The target is bis(5'-nucleosyl)-tetraphosphatase (symmetrical) from Acetobacterium.

Target sequence: MNWTDIEEDLKRILTPKRFTHTQNVVEAAEKLAHNFGCDQDQARLAALLHDCAKNLTDEQQLDCAKRHQIKIDRVSRNDPQLLHGPVGAVLAKERYGINDTAIQNAIDCHTTGCKNMSTLDKIIYLADYIEKDRTFPGVETIRQMADTDLDGATIMALTNCICHVARTGALLHKRTIDARNDLIIKTINLKKIKKESE

Starting minibinder sequence: STPEEDEAAVKAFWKTMGKIEKASVRGAKEYLRKKGYDLSTEEGKAALKPFLYLIQAFMNFMADLFFALTGIDEDKYPQ

Computed backbone of the complex, before any changes:
Amino acid sequence: MNWTDIEEDLKRILTPKRFTHTQNVVEAAEKLAHNFGCDQDQARLAALLHDCAKNLTDEQQLDCAKRHQIKIDRVSRNDPQLLHGPVGAVLAKERYGINDTAIQNAIDCHTTGCKNMSTLDKIIYLADYIEKDRTFPGVETIRQMADTDLDGATIMALTNCICHVARTGALLHKRTIDARNDLIIKTINLKKIKKESE
Amino acid sequence: STPEEDEAAVKAFWKTMGKIEKASVRGAKEYLRKKGYDLSTEEGKAALKPFLYLIQAFMNFMADLFFALTGIDEDKYPQ
């Protein structure tokens, strides 16, 4: 399917508010991809499709996950909306003909993050988190970091998410913790080791 | 308070906090520039980072305080 066909189908299946969010994420992903040197077409397409499974009910999320052998752990079973990333990656391939595994992975982990996030994965996670209509507390500090430091902004967003989930008493998926720890080890902890060797 | 009053209070709170957050980021940047930092450099970015984390923590504290003091259920008024 071409861009226009995908966009028209998404407009039909998503709510108007969700479709507006999707358009804002595409805009944010384009800017981040330009700034940090990622393929613009990959970024646009991953952003366009990131929420393609969002309107599925809990039962529909679970049924799709079972059919496609997507892992349903205790956290996902008790909060099936956490599956809309992995389920969305499957729908991107099967409904929209997206065979690019980089795009599939960016959709798959856009809700929770993952270990070994690619540049595209970070861009989509961050674009979803900071798109222009987001008003949650701390979003502007993340936008500011994102001007110059993709890894730093991604860590800030993951940290804000973890803190919010923990404070509200909601289920916290292990993937988000793994994503944050992996990124810290690769970026911040190496700086501490360098400083100590000086 | 009524649901209509709660919704108006939450919207006003988020709008006010957004203005404060933007002003706090601008203030941190202006302070660092006055101290001689070039914020486009790695040194300048590193100097700004602690301020951004502190501003983030402050904004989240103010939101928690608002909902705790008003008794408004945050989950009923998602952003």

All structures and outcomes described here are computed predictions, and none has been measured.

The first variant puts Asn60→Phe into the binder's second helix, where the asparagine hydrogen-bonds to the target's Asn160 and Arg167. It scores below the starting design, which stays as the baseline, the best design so far. The model cannot place this variant with confidence, so no contacts explain the loss, though a rigid aromatic ring may be hard to fit here.

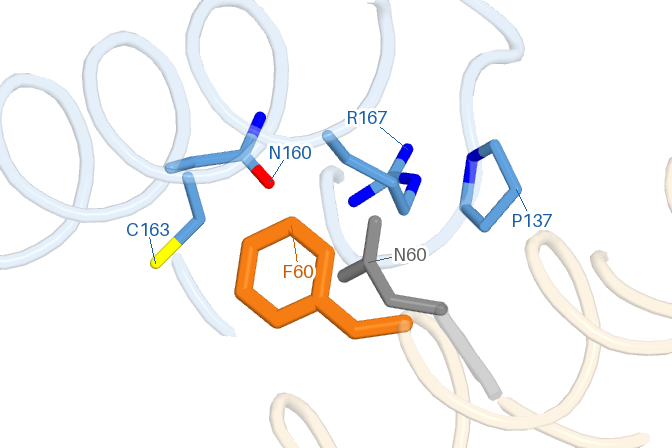
Asn60→Phe, with the old side chain in gray, the new one in orange and target residues Pro137, Asn160, Cys163 and Arg167 in blue. In every panel, a dashed line is a polar contact in that particular model; the text follows the consensus of the predictions, so the two can differ.

Gln56→Asn shortens a second-helix side chain that rests against the target's Met156 and Asn160. The modelled interaction gets stronger, and the substitution is kept. Asn56 still touches Met156 and now hydrogen-bonds to the target's Thr141, Asn160 and Gly138 backbone. The shorter amide probably sits at a better distance from these partners, enough to outweigh the hydrogen bonds that the binder's Asn60 loses along the way.

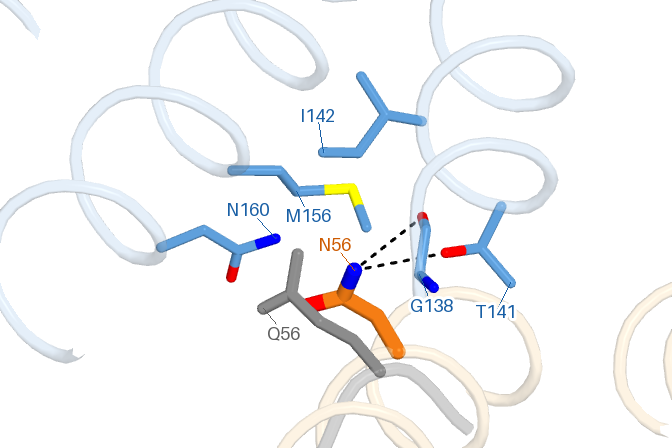
Gln56→Asn among target residues Gly138, Thr141, Met156 and Asn160.

Asn60→Met replaces a binder residue that now only grazes the target's Pro137, Asn160 and Arg167. This variant is more likely to bind, by the model, and becomes the baseline. Met60 lies against Asn160, while the binder's Glu21 gains a hydrogen bond to target Thr141 and Asn56 loses its bond to Asn160. A flexible, nonpolar chain seems to fill this space better than an amide left without partners.

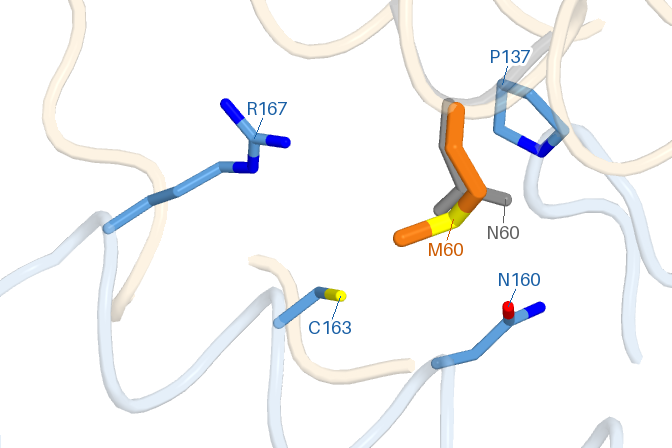
Asn60→Met beside target residues Pro137, Asn160, Cys163 and Arg167.

In the binder's first helix, Val25→Ile adds a carbon to a side chain that touches the target's Gln144. The variant scores above the baseline and is carried forward. Ile25 reaches the target's Glu140 and Thr141 as well as Gln144, suggesting that valine leaves a small gap. Elsewhere, the binder's Asn56 recovers its bond to Asn160, and its Gln79 backbone bonds to target Arg134.

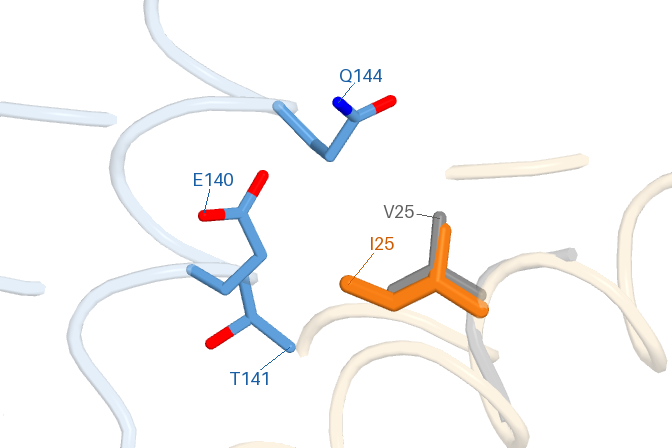
Val25→Ile facing target residues Glu140, Thr141 and Gln144.

Ala63→Gln places a longer, polar side chain where the second helix meets the target's Pro137. The modelled interaction is essentially unchanged, so alanine stays. Gln63 touches the same proline, and a salt bridge appears between binder Glu74 and target Arg167 without evident benefit. The added amide apparently finds no partner of its own.

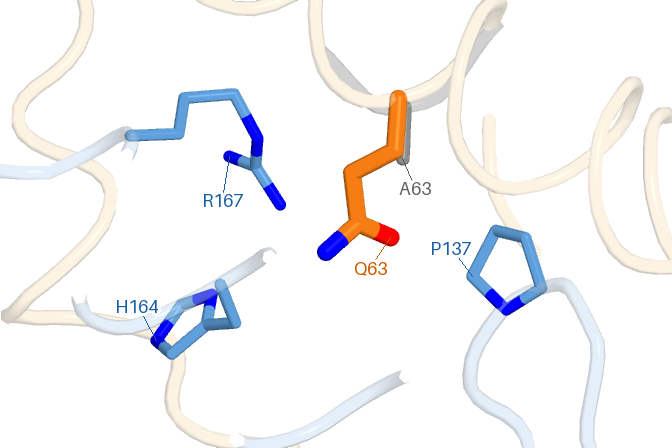
Ala63→Gln with target residues Pro137, His164 and Arg167.

Ile25→Trp sets an indole at the binder position that covers the target's Glu140, Thr141 and Gln144. The modelled interaction gets far weaker, and the baseline keeps Ile25. Trp25 hydrogen-bonds to Thr141 but leaves Gln144, and the binder's Glu21 loses its bonds to the target backbone at Gly138, Val139 and Glu140. The bulky ring likely pushes the first helix out of position, a cost that new contacts elsewhere do not repay.

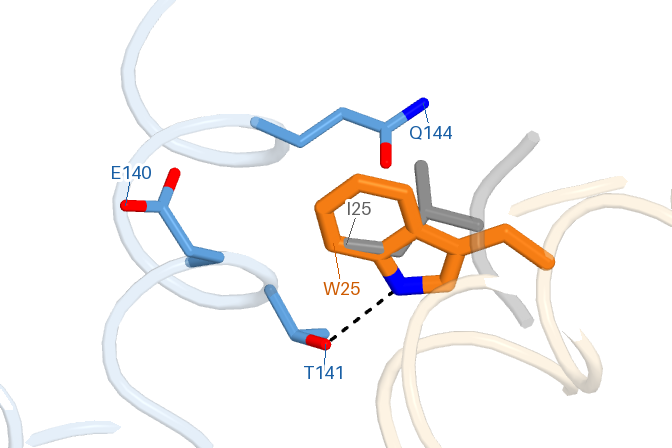
Ile25→Trp facing target residues Glu140, Thr141 and Gln144.

Glu21→Ser removes a first-helix carboxylate that hydrogen-bonds along the target backbone from Gly138 to Thr141. By the model, this variant is far less likely to bind, and it is dropped. Ser21 hardly reaches Glu140, the binder's Asn56 loses its bond to Gly138, and both Asn56 and Leu52 lose packing against Thr141. A target helix begins at this stretch, and the exposed backbone NH groups of a first turn suit a negative charge. Glu21 probably caps that helix and steadies the neighboring contacts.

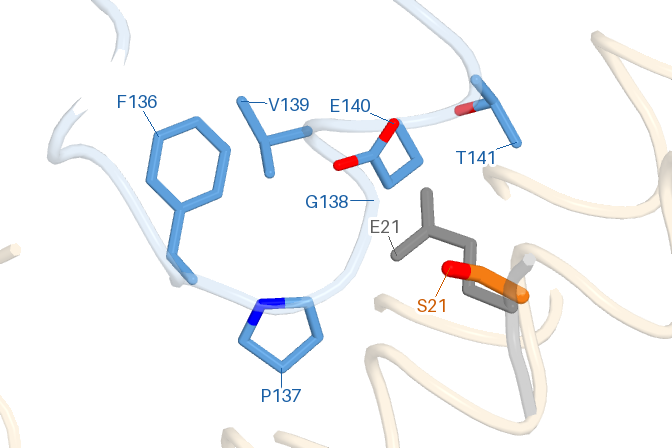
Glu21→Ser alongside the target segment from Phe136 to Thr141.

Asp64→Ala takes the charge off a second-helix residue that forms a salt bridge with the target's Arg167. The result scores above the baseline and replaces it. Ala64 still touches Arg167, while Glu74 in the binder's loop takes over the salt bridge and meets target Thr168. The binder's Trp14 also gains contact with Thr135, although Glu21 loses its bond to Val139. Removing the aspartate may free the arginine to draw the loop in, but the same bridge brings no gain with Ala63→Gln, so it is unlikely to be the whole explanation.

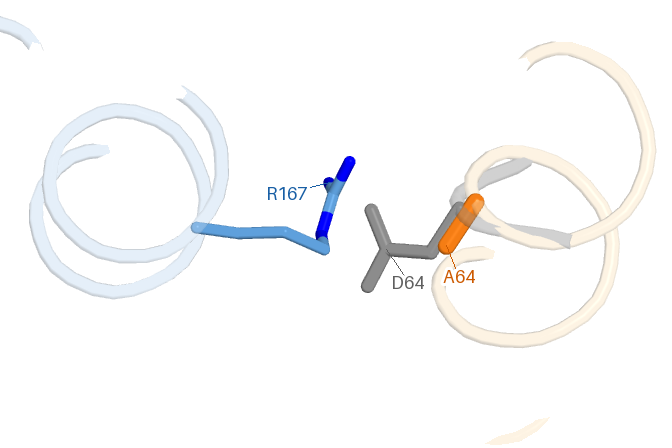
Asp64→Ala next to target residue Arg167.

Glu74→Asn shortens and neutralizes that loop residue, which pairs with the target's Arg167, hydrogen-bonds to His164 and touches Thr168. The variant scores about level with the baseline, and Glu74 remains. Asn74 retains only the Thr168 contact. The lost polar interactions therefore seem to be worth little, perhaps because water competes for them.

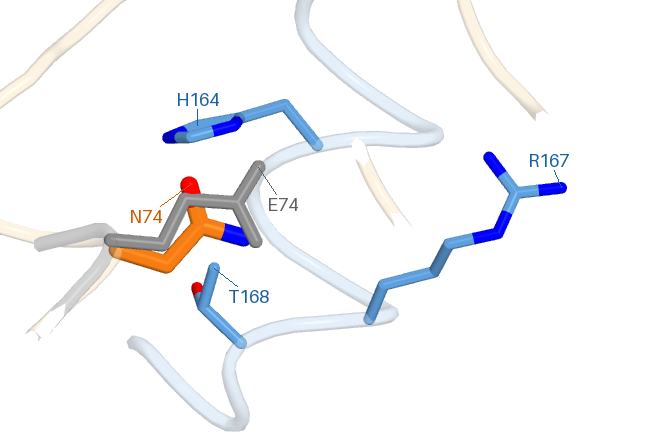
Glu74→Asn near target residues His164, Arg167 and Thr168.

Phe13→Tyr adds a hydroxyl to a first-helix ring that just brushes the target's Pro137. Binding is about as likely as before, by the model, and the substitution is not taken up. Tyr13 has no consistent contact with the target, and the binder's Asp75 loses a hydrogen bond to Thr168. Position 13 appears too peripheral for the hydroxyl to matter.

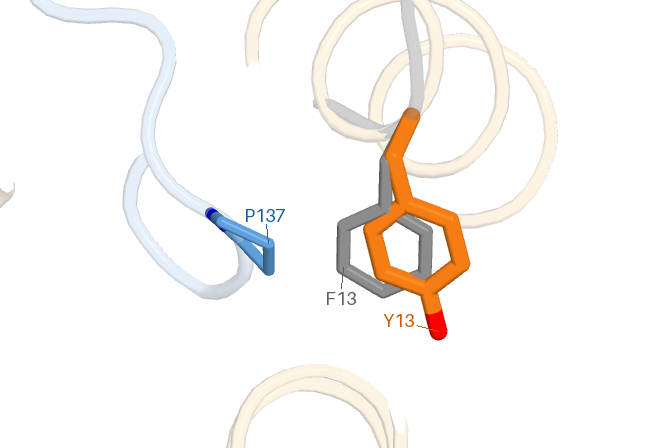
Phe13→Tyr with target residue Pro137.

Glu21→Asp keeps the charge but shortens the binder side chain that bonds to the target backbone at Gly138, Glu140 and Thr141, and to the Thr141 hydroxyl. The modelled interaction gets weaker, so Glu21 stays. Asp21 still touches Gly138 and Glu140 but bonds only to the Glu140 backbone, and the binder's Trp14 and Met17 slip off target Phe136 and Pro137, respectively. Charge alone seems insufficient without glutamate's reach.

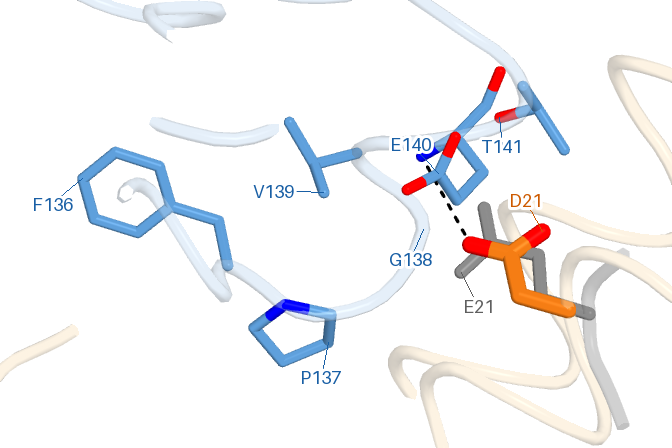
Glu21→Asp alongside the target segment from Phe136 to Thr141.

Met60→Gln exchanges the binder's nonpolar contact with target Asn160 for an amide of similar length. This variant scores below the baseline and is set aside. Gln60 turns to the target's Pro137 and bonds to its backbone, while the binder's Asn56 loses its bonds to Gly138 and Thr141. An amide at position 60 may disturb the polar network around Asn56, which methionine leaves largely intact.

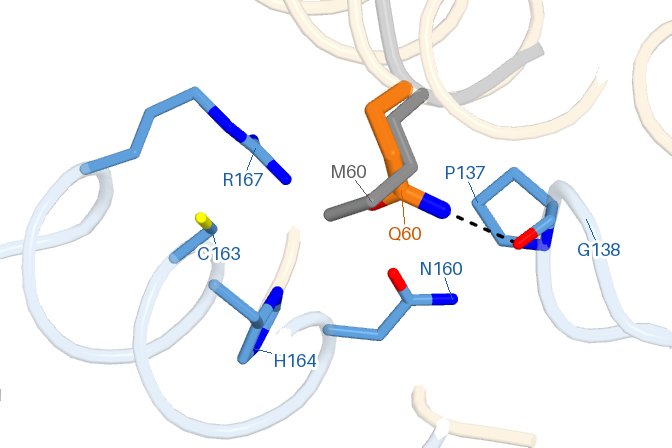
Met60→Gln among target residues Pro137, Gly138, Asn160 and Cys163.

Asn56→Tyr brings an aromatic ring to the binder position that bonds to the target's Gly138, Thr141 and Asn160 and touches Met156. It scores far below the baseline, which retains Asn56. Tyr56 makes extensive contact, reaching target Ile142 and bonding to Met156 and Asn160, but the binder's Glu21, Ile25 and Ile55 all lose their packing against Thr141. The ring probably acts as a wedge, gaining its own contacts at its neighbors' expense.

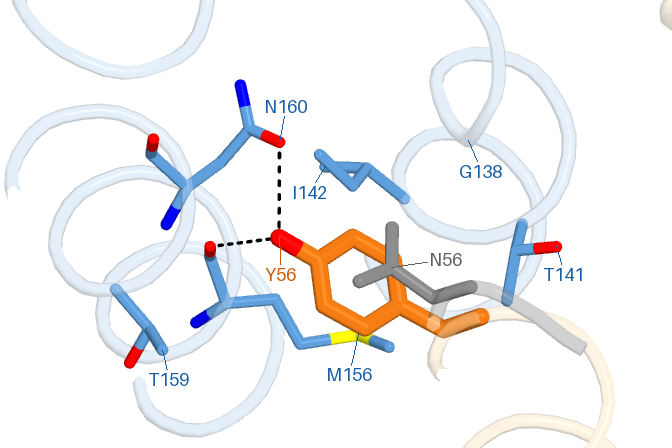
Asn56→Tyr among target residues Gly138, Thr141, Ile142, Met156 and Asn160.

Trp14→Tyr and Asp75→Arg come together in one variant. The binder's Trp14 lies along the target loop at Thr135, Phe136 and Pro137, and its Asp75 hydrogen-bonds to target Thr168. With both substitutions the modelled interaction gets stronger, and the pair enters the baseline. Tyr14 covers the same loop residues with a smaller ring, and Arg75 leans on Thr168 without the hydrogen bond. These contacts do not explain the gain, and neither substitution can be credited alone.

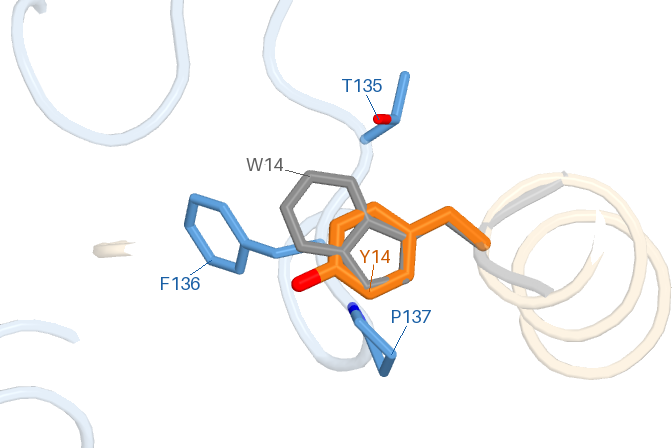
Trp14→Tyr against target residues Thr135, Phe136 and Pro137.

Lys49→Arg alters a second-helix residue that lies against the target's Met145 and forms a salt bridge with Asp149. The modelled interaction holds about steady, and lysine is retained. Arg49 keeps the Met145 contact and the salt bridge, and the binder's Lys29 picks up packing against target Gln144. Either long, positive side chain appears to serve.

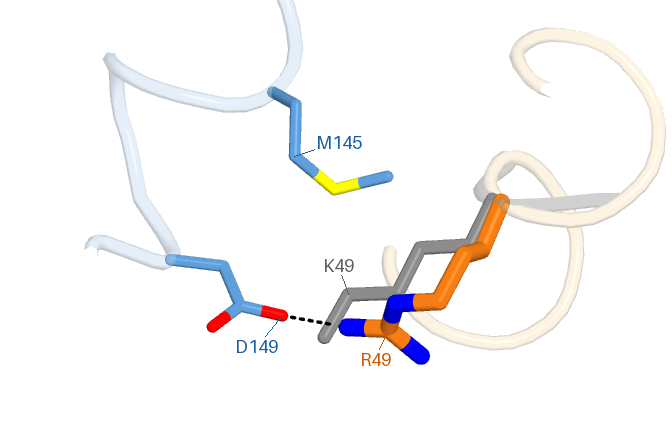
Lys49→Arg beside target residues Met145 and Asp149.

The best design overall carries Trp14→Tyr, Val25→Ile, Gln56→Asn, Asn60→Met, Asp64→Ala and Asp75→Arg. It scores far above the starting design, and its interface is predicted with confidence.

Final minibinder sequence: STPEEDEAAVKAFYKTMGKIEKASIRGAKEYLRKKGYDLSTEEGKAALKPFLYLINAFMMFMAALFFALTGIDERKYPQ

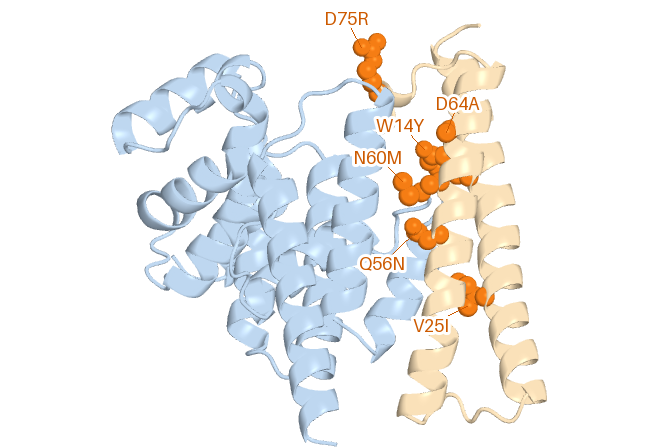
The whole final complex, with the target in pale blue, the binder in pale orange and the side chains that differ from the start as orange spheres.

The predictions favor a binder that fits closely around the target's Gly138 to Thr141, where a loop runs into a helix. Binder positions 21, 25 and 56 carry this part of the interface, and each is sensitive to size. Position 21 does best with glutamate, which reaches backbone groups that aspartate and serine miss. Position 56 prefers the short amide of asparagine, linking the target's Gly138, Thr141 and Asn160, and position 25 prefers a medium-sized aliphatic side chain, isoleucine, over Glu140, Thr141 and Gln144.

Around that center, the model favors a flexible, nonpolar methionine at binder position 60 and alanine over aspartate at 64. Lysine or arginine at 49 can pair with the target's Asp149, while Tyr14 and Arg75 are supported only as a pair. The substitutions tried at binder positions 13, 63 and 74 make little difference. The predictions argue against shortening Glu21, placing an amide at 60, or putting aromatic rings at 25, 56 or 60. Above all, they disfavor added bulk that loosens the binder's hold on the target's Gly138 to Thr141.